# Side-chain changes in a nanobody against a bacterial Gfo/Idh/MocA family oxidoreductase

The nanobody covers a surface of this bacterial Gfo/Idh/MocA family oxidoreductase formed by the lysine-rich N-terminus, hydrophobic strand residues, nearby loops and the C-terminal stretch. All structures and binding outcomes are computed, and none has been checked by experiment.

Target sequence: MKKLRIGLVGAGRMGAFHAETIEKRLSGAELYAVADPVSGAAEKLIHTLGSSAKAYDNPLDMFKDSGVDGVVIASPARTHAENIIRAAQNGKAVFCEKPMAVTIEEADRVIQTVNEYNVPLQVGFNLL

Starting nanobody: DVQLVESGGGLVQPGGSLRLSCAASGDIFGIFAMGWYRQAPGKQRELVATIRLNGNTDYADSVKGRFTISRDNAKNTVYLQMNSLRPEDTAVYYCNAGKIGPLLSVLEYWGQGTLVTVSS

Backbone model:
Amino acid sequence: MKKLRIGLVGAGRMGAFHAETIEKRLSGAELYAVADPVSGAAEKLIHTLGSSAKAYDNPLDMFKDSGVDGVVIASPARTHAENIIRAAQNGKAVFCEKPMAVTIEEADRVIQTVNEYNVPLQVGFNLL
Amino acid sequence: DVQLVESGGGLVQPGGSLRLSCAASGDIFGIFAMGWYRQAPGKQRELVATIRLNGNTDYADSVKGRFTISRDNAKNTVYLQMNSLRPEDTAVYYCNAGKIGPLLSVLEYWGQGTLVTVSS
Repeated sequence: MKKLRIGLVGAGRMGAFHAETIEKRLSGAELYAVADPVSGAAEKLIHTLGSSAKAYDNPLDMFKDSGVDGVVIASPARTHAENIIRAAQNGKAVFCEKPMAVTIEEADRVIQTVNEYNVPLQVGFNLL
Repeated sequence: DVQLVESGGGLVQPGGSLRLSCAASGDIFGIFAMGWYRQAPGKQRELVATIRLNGNTDYADSVKGRFTISRDNAKNTVYLQMNSLRPEDTAVYYCNAGKIGPLLSVLEYWGQGTLVTVSS
């Protein structure tokens, strides 16, 4: 069986932890791509891990990559709702750290979009 | 639970064609990939073709250009069109599905298999 190909949003401390766990500990998943808007951040993480993952600056470009099955969102909380929505609109399963959104309006929009595009959403995602 | 039902196997002459089907039913939400494996007598099961929910496909080198995997989302069915069949394609063909499980795990499901015999 092919592994679950994961795109990671956010190459900060928590993102690096998720990337390492996916790369080294999970048998059913592989790190396929990393996106971080900080110039060079995604590439540095990939290099540190010795990974073959693709690097993106803009998460939206990663969401359009047909090789990605699902995304792990480990970026700042204020970015969660938009990233969930955009990933769902591209047919990606979403694994998002808490919180799902920072306002009730954003939370309602997330739920509506995920149901419309019929993608899995797991919130409170933690590999610790 | 997920059930996978294959059909379309049979006896065919070298150079012929067959089309295999695999219908998925049950708790199919979260399936991200389906595909075909085959196992010839005395050999290990090998990957033949996969198709992901997003349409991305992969093929074993031995079948590239001869086999085509496709899907019909409305029917939750994947197909394997097998052209230019050779005696070495003789095997039991198994449908396989990967479903998203907890914490980035993959739940794997298999069909019972359908026999393809390529012989004069």

Numbering is sequential along each chain, rather than by an antibody scheme. Each step changes the incumbent, the best design so far, and is compared with it. Changed residues always belong to the binder.

## Step 1: glutamate 108 to methionine

Glu108, in CDR3, packs against target Met1. The methionine variant shows far poorer predicted binding and is set aside. No reliable pose emerges, so contacts cannot explain the loss.

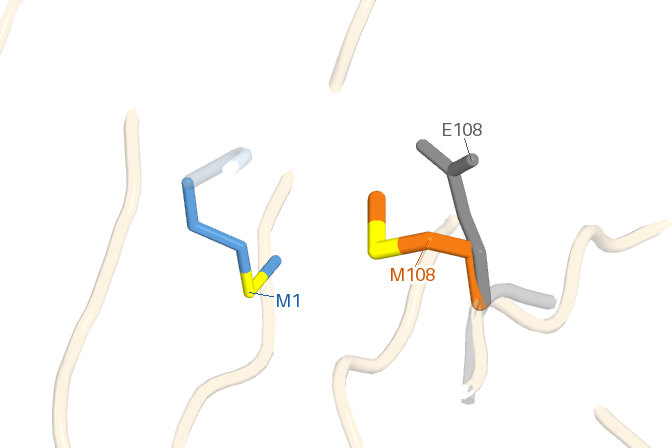
Glutamate 108 to methionine beside target Met1, with the old side chain gray, the new one orange and the target blue. The close-ups each come from a single predicted structure, whose polar contacts are dashed; the discussion ignores those that don't recur across predictions.

## Step 2: proline 102 to leucine

Pro102, in CDR3, has no stable target contact. With leucine here, predicted binding worsens sharply, and the starting design stays. The variant has no dependable pose, leaving the cause open.

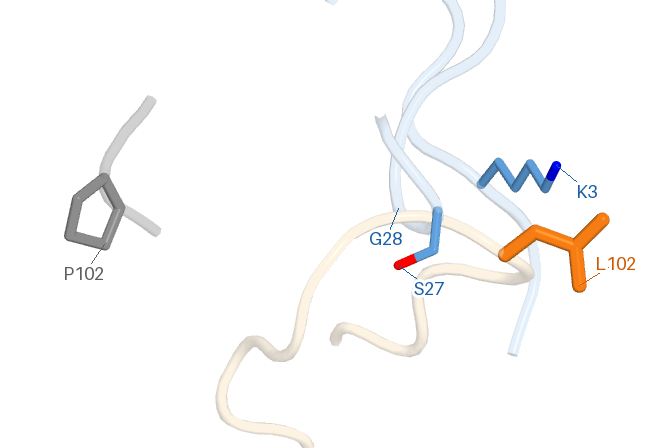
Proline 102 to leucine, overlaid on the earlier pose near target Lys3, Ser27 and Gly28.

## Step 3: alanine 33 to isoleucine

Ala33, in CDR1, makes no lasting contact with the target. If it becomes isoleucine, the binder is predicted to bind better, and this variant becomes the incumbent.

Ile33 packs against target Lys2, probably because the longer side chain reaches the lysine's hydrocarbon stem. Binder Leu104 also trades target Val72 for Leu4, while binder Tyr37 and Thr50 lose their contacts with the target's N-terminus.

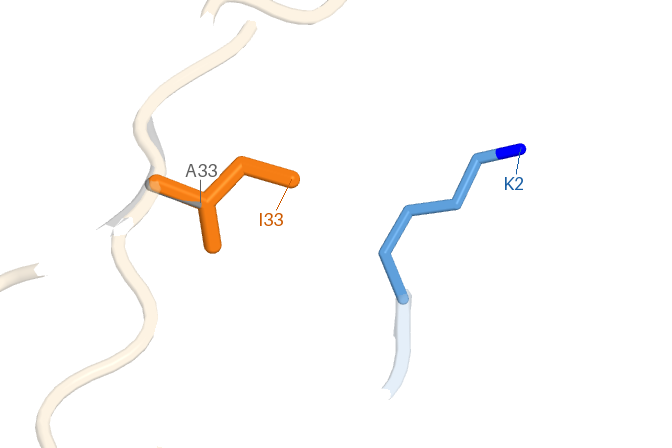
Alanine 33 to isoleucine beside target Lys2.

## Step 4: leucine 53 to lysine and aspartate 58 to glutamate

In CDR2, Leu53 grazes target Gly91, and Asp58 now only brushes target Lys2. Introduced into the incumbent, lysine 53 and glutamate 58 produce a predicted gain in binding, and both are carried forward.

Glu58 forms salt bridges with target Lys2 and Arg5, Lys53 skims target Asn118, and binder Thr50 regains Lys2. Glutamate's extra reach is a plausible reason, though neither change is tested alone.

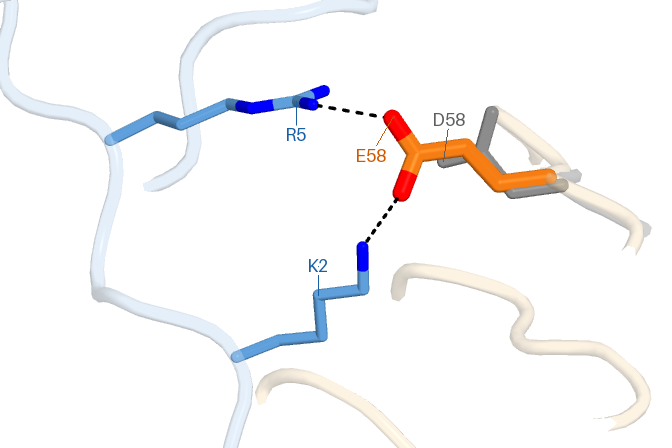
Aspartate 58 to glutamate with target Lys2 and Arg5.

## Step 5: proline 102 to leucine

Pro102 still lacks a stable contact in the updated incumbent. The leucine variant shows essentially unchanged predicted binding and is not kept.

Leu102 grazes target Gln122, which gains hydrogen bonds with the backbone of binder Gly101 and Leu103. The contrast with step 2 suggests that this change's effect depends on the rest of the binder.

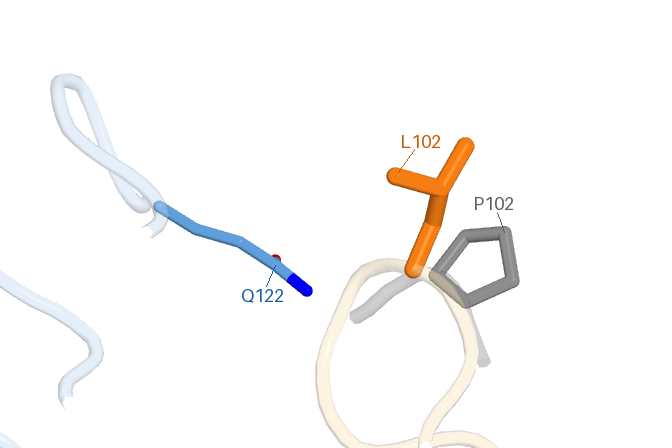
Proline 102 to leucine near target Gln122.

## Step 6: phenylalanine 29 to valine and alanine 97 to leucine

Phe29, in CDR1, lies against target Asn118, Val119 and Pro120, while Ala97, in CDR3, has no regular partner. With valine and leucine in their places, predicted binding worsens, and the incumbent stands.

Val29 reaches only Pro120, and Leu97 finds no partner. CDR3 gains contacts as CDR2 loses some. Valine may be too small for the ring's patch, but Leu97 could share responsibility.

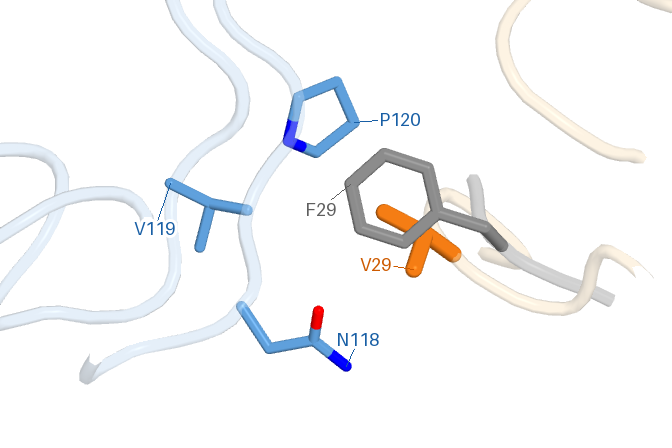
Phenylalanine 29 to valine with target Asn118, Val119 and Pro120.

## Step 7: arginine 52 to lysine

Arg52, in CDR2, forms a salt bridge with target Asp69 and a hydrogen bond to the target's Lys3 backbone. It also packs against Asp69 and the like-charged target Arg5. If lysine replaces it, the binder is expected to bind worse, so arginine stays.

Lys52 keeps the salt bridge but loses the backbone bond and the Arg5 packing, and binder Asn54 and Asn56 lose hydrogen bonds. Charge alone seems insufficient: arginine's flat guanidinium group can serve several partners at once.

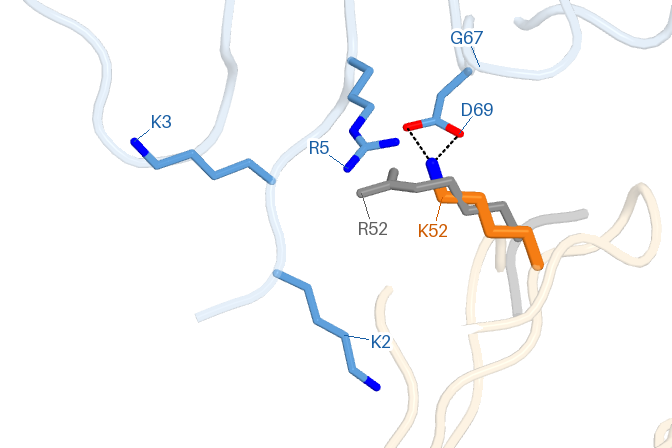
Arginine 52 to lysine among target Lys2, Lys3, Arg5, Gly67 and Asp69.

## Step 8: phenylalanine 29 to leucine and isoleucine 33 to threonine

Phe29 covers target Asn118 to Pro120, and Ile33 rests on target Lys2. Together, leucine 29 and threonine 33 produce a large predicted loss in binding and are dropped. Both reduce nonpolar surface, but without a credible pose their effects remain unexplained.

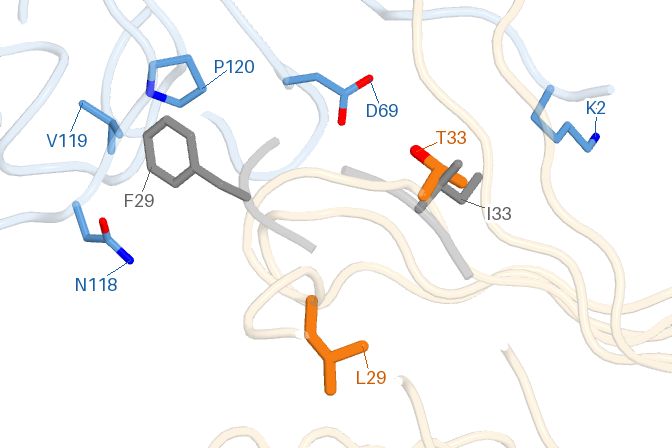
Phenylalanine 29 to leucine and isoleucine 33 to threonine, overlaid on the earlier pose near target Lys2, Asp69, Asn118, Val119 and Pro120.

## Step 9: phenylalanine 32 to asparagine and arginine 52 to glutamate

Phe32, in CDR1, packs against target Lys3, Leu4 and Asp69, the last also Arg52's salt-bridge partner. The double variant shows far poorer predicted binding and is discarded.

Asn32 replaces the ring's packing with a hydrogen bond to Asp69. Glu52 pairs with target Lys2 and Arg5 but puts negative charge beside Asp69. Lost packing and repulsion may both outweigh the new bonds.

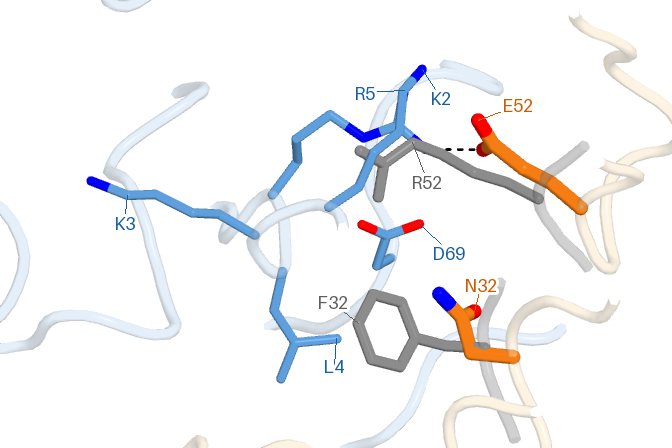
Arginine 52 to glutamate and phenylalanine 32 to asparagine with target Lys2, Lys3, Leu4, Arg5 and Asp69.

## Step 10: glycine 98 to aspartate and glycine 101 to tyrosine

In CDR3, Gly98 has no consistent contact, and Gly101 brushes target Gln122. With aspartate and tyrosine here, predicted binding worsens greatly, and both glycines stay.

Asp98 forms a salt bridge with target Lys2, and Tyr101 grazes target Phe95. Binder Phe32 shifts its packing and Asn54 loses contacts, so the added side chains may displace the binder.

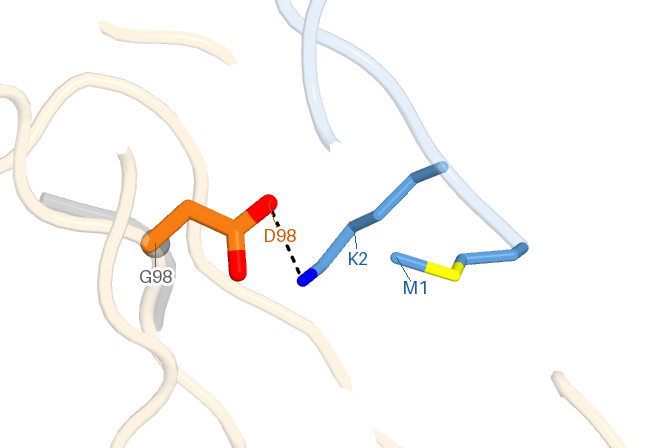
Glycine 98 to aspartate near target Met1 and Lys2.

## Step 11: glycine 101 to proline

Gly101 touches target Gln122 only lightly. If it becomes proline, the binder is predicted to bind far worse, and the incumbent remains. No trustworthy pose results. The loop may need a backbone shape that glycine allows and proline forbids.

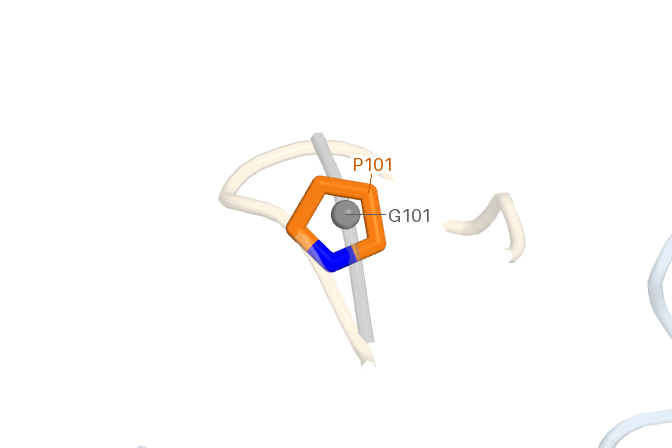
Glycine 101 to proline, with no target residue close enough to draw.

## Step 12: phenylalanine 29 to serine

Phe29 spans target Asn118, Val119 and Pro120. Introduced alone, serine produces a predicted loss in binding and is not retained.

Ser29 only skims Asn118 and Pro120, and binder Asn56 loses its hydrogen bond to target Arg5. The patch appears to reward a broad nonpolar face, consistent with steps 6 and 8.

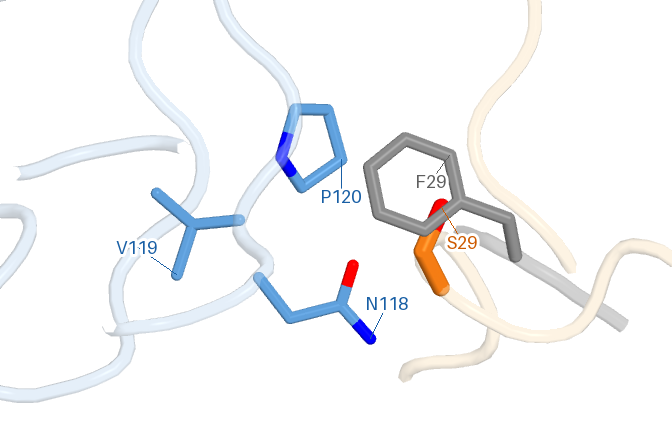
Phenylalanine 29 to serine with target Asn118, Val119 and Pro120.

## Step 13: phenylalanine 29 to serine and arginine 52 to methionine

Phe29 sits on the target's Pro120 patch, while Arg52 links target Lys3 and Asp69. The double variant shows far poorer predicted binding and is set aside.

No pose is reliable. Since serine alone costs less, methionine probably adds to the damage, being unable to make arginine's polar bonds.

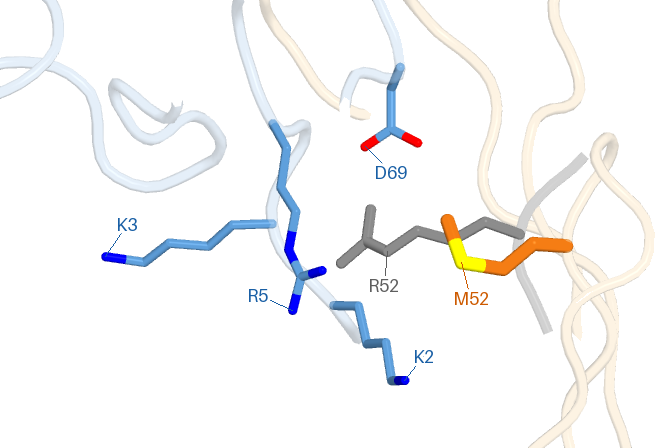
Arginine 52 to methionine near target Lys2, Lys3, Arg5 and Asp69.

## Step 14: glycine 98 to arginine

Gly98 has no steady partner on the target. With arginine here, predicted binding holds about level, and the incumbent is kept.

Arg98 packs against target Met1, and new hydrogen bonds form to target Ser66 and Gln122, but binder Phe32 and Arg52 stop packing on target Asp69. Gains and losses seem to cancel. Bulk at position 98 is therefore an unlikely sole cause of step 10's result.

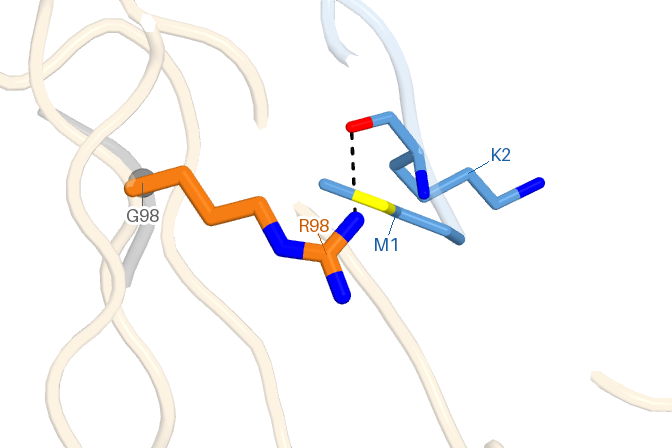
Glycine 98 to arginine near target Met1 and Lys2.

## Step 15: arginine 52 to tyrosine and isoleucine 100 to arginine

Arg52 engages target Lys3, Arg5 and Asp69, and Ile100, in CDR3, packs against target Leu4 and Phe95. If both changes are made, the binder is expected to bind far worse, so neither is kept.

There is no convincing pose. Removing a salt bridge and placing a charge against hydrophobic residues could each contribute.

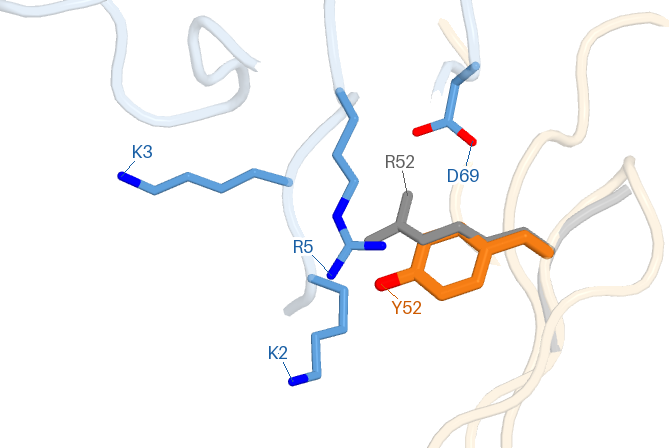
Arginine 52 to tyrosine, overlaid on the earlier pose near target Lys2, Lys3, Arg5 and Asp69.

## Step 16: glutamate 58 to tryptophan and leucine 103 to glycine

Glu58 forms salt bridges with target Lys2 and Arg5. Leu103, in CDR3, lightly touches target Leu26, Gln122 and Phe125 to Leu127. Introduced together, tryptophan and glycine produce a predicted gain in binding, and this variant becomes the incumbent.

Trp58 gives up the salt bridges and packs against Lys2, as does binder Leu47, while binder Tyr37 regains its hydrogen bond to the target's Met1 backbone. The backbone of binder Gly101 and Gly103 bonds to Gln122, though similar bonds bring no gain in step 5. Better packing around the lysine or a freer loop could be responsible, and the two cannot be separated.

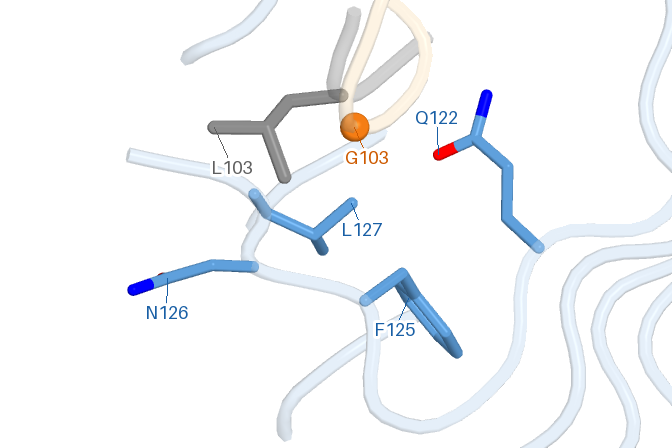
Leucine 103 to glycine with target Gln122, Phe125, Asn126 and Leu127.

## The final design

The best design, from step 16, carries Ile33, Lys53, Trp58 and Gly103. It is predicted to bind far better than the start, with a confidently modelled interface.

Final nanobody: DVQLVESGGGLVQPGGSLRLSCAASGDIFGIFIMGWYRQAPGKQRELVATIRKNGNTWYADSVKGRFTISRDNAKNTVYLQMNSLRPEDTAVYYCNAGKIGPGLSVLEYWGQGTLVTVSS

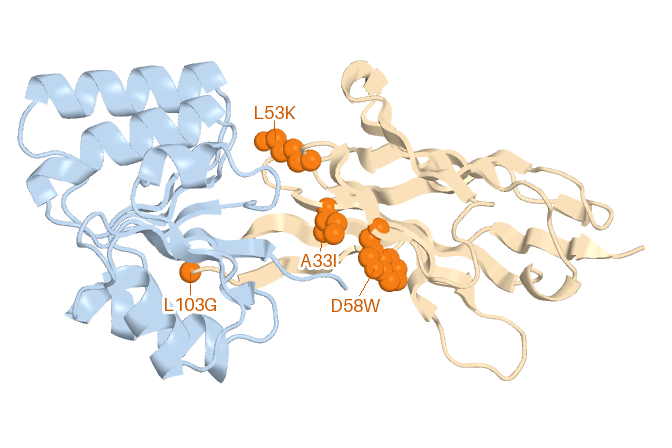
The final complex, with the target pale blue, the binder pale orange and side chains that differ from the start as orange spheres.

## What this target wants from a binder

The predictions favor arginine at binder position 52, linking target Asp69 to the Lys3 backbone, and phenylalanine at 29, covering target Asn118 to Pro120. They favor nonpolar packing around target Lys2, from isoleucine at 33 and, less certainly, tryptophan at 58.

Binder Phe32, Ile100 and Leu104 supply further hydrophobic contact, with Leu104 reaching target Ile6, Ile22, Leu26, Val72, Phe95 and Leu127, though none is tested alone. Glycines at 101 and 103 accompany backbone bonds to target Gln122.

The predictions disfavor smaller residues at 29, replacing Arg52 even with lysine, proline at 101 and, in the starting design, methionine at 108. Extra salt bridges to the target's basic N-terminus do not by themselves ensure better predicted binding.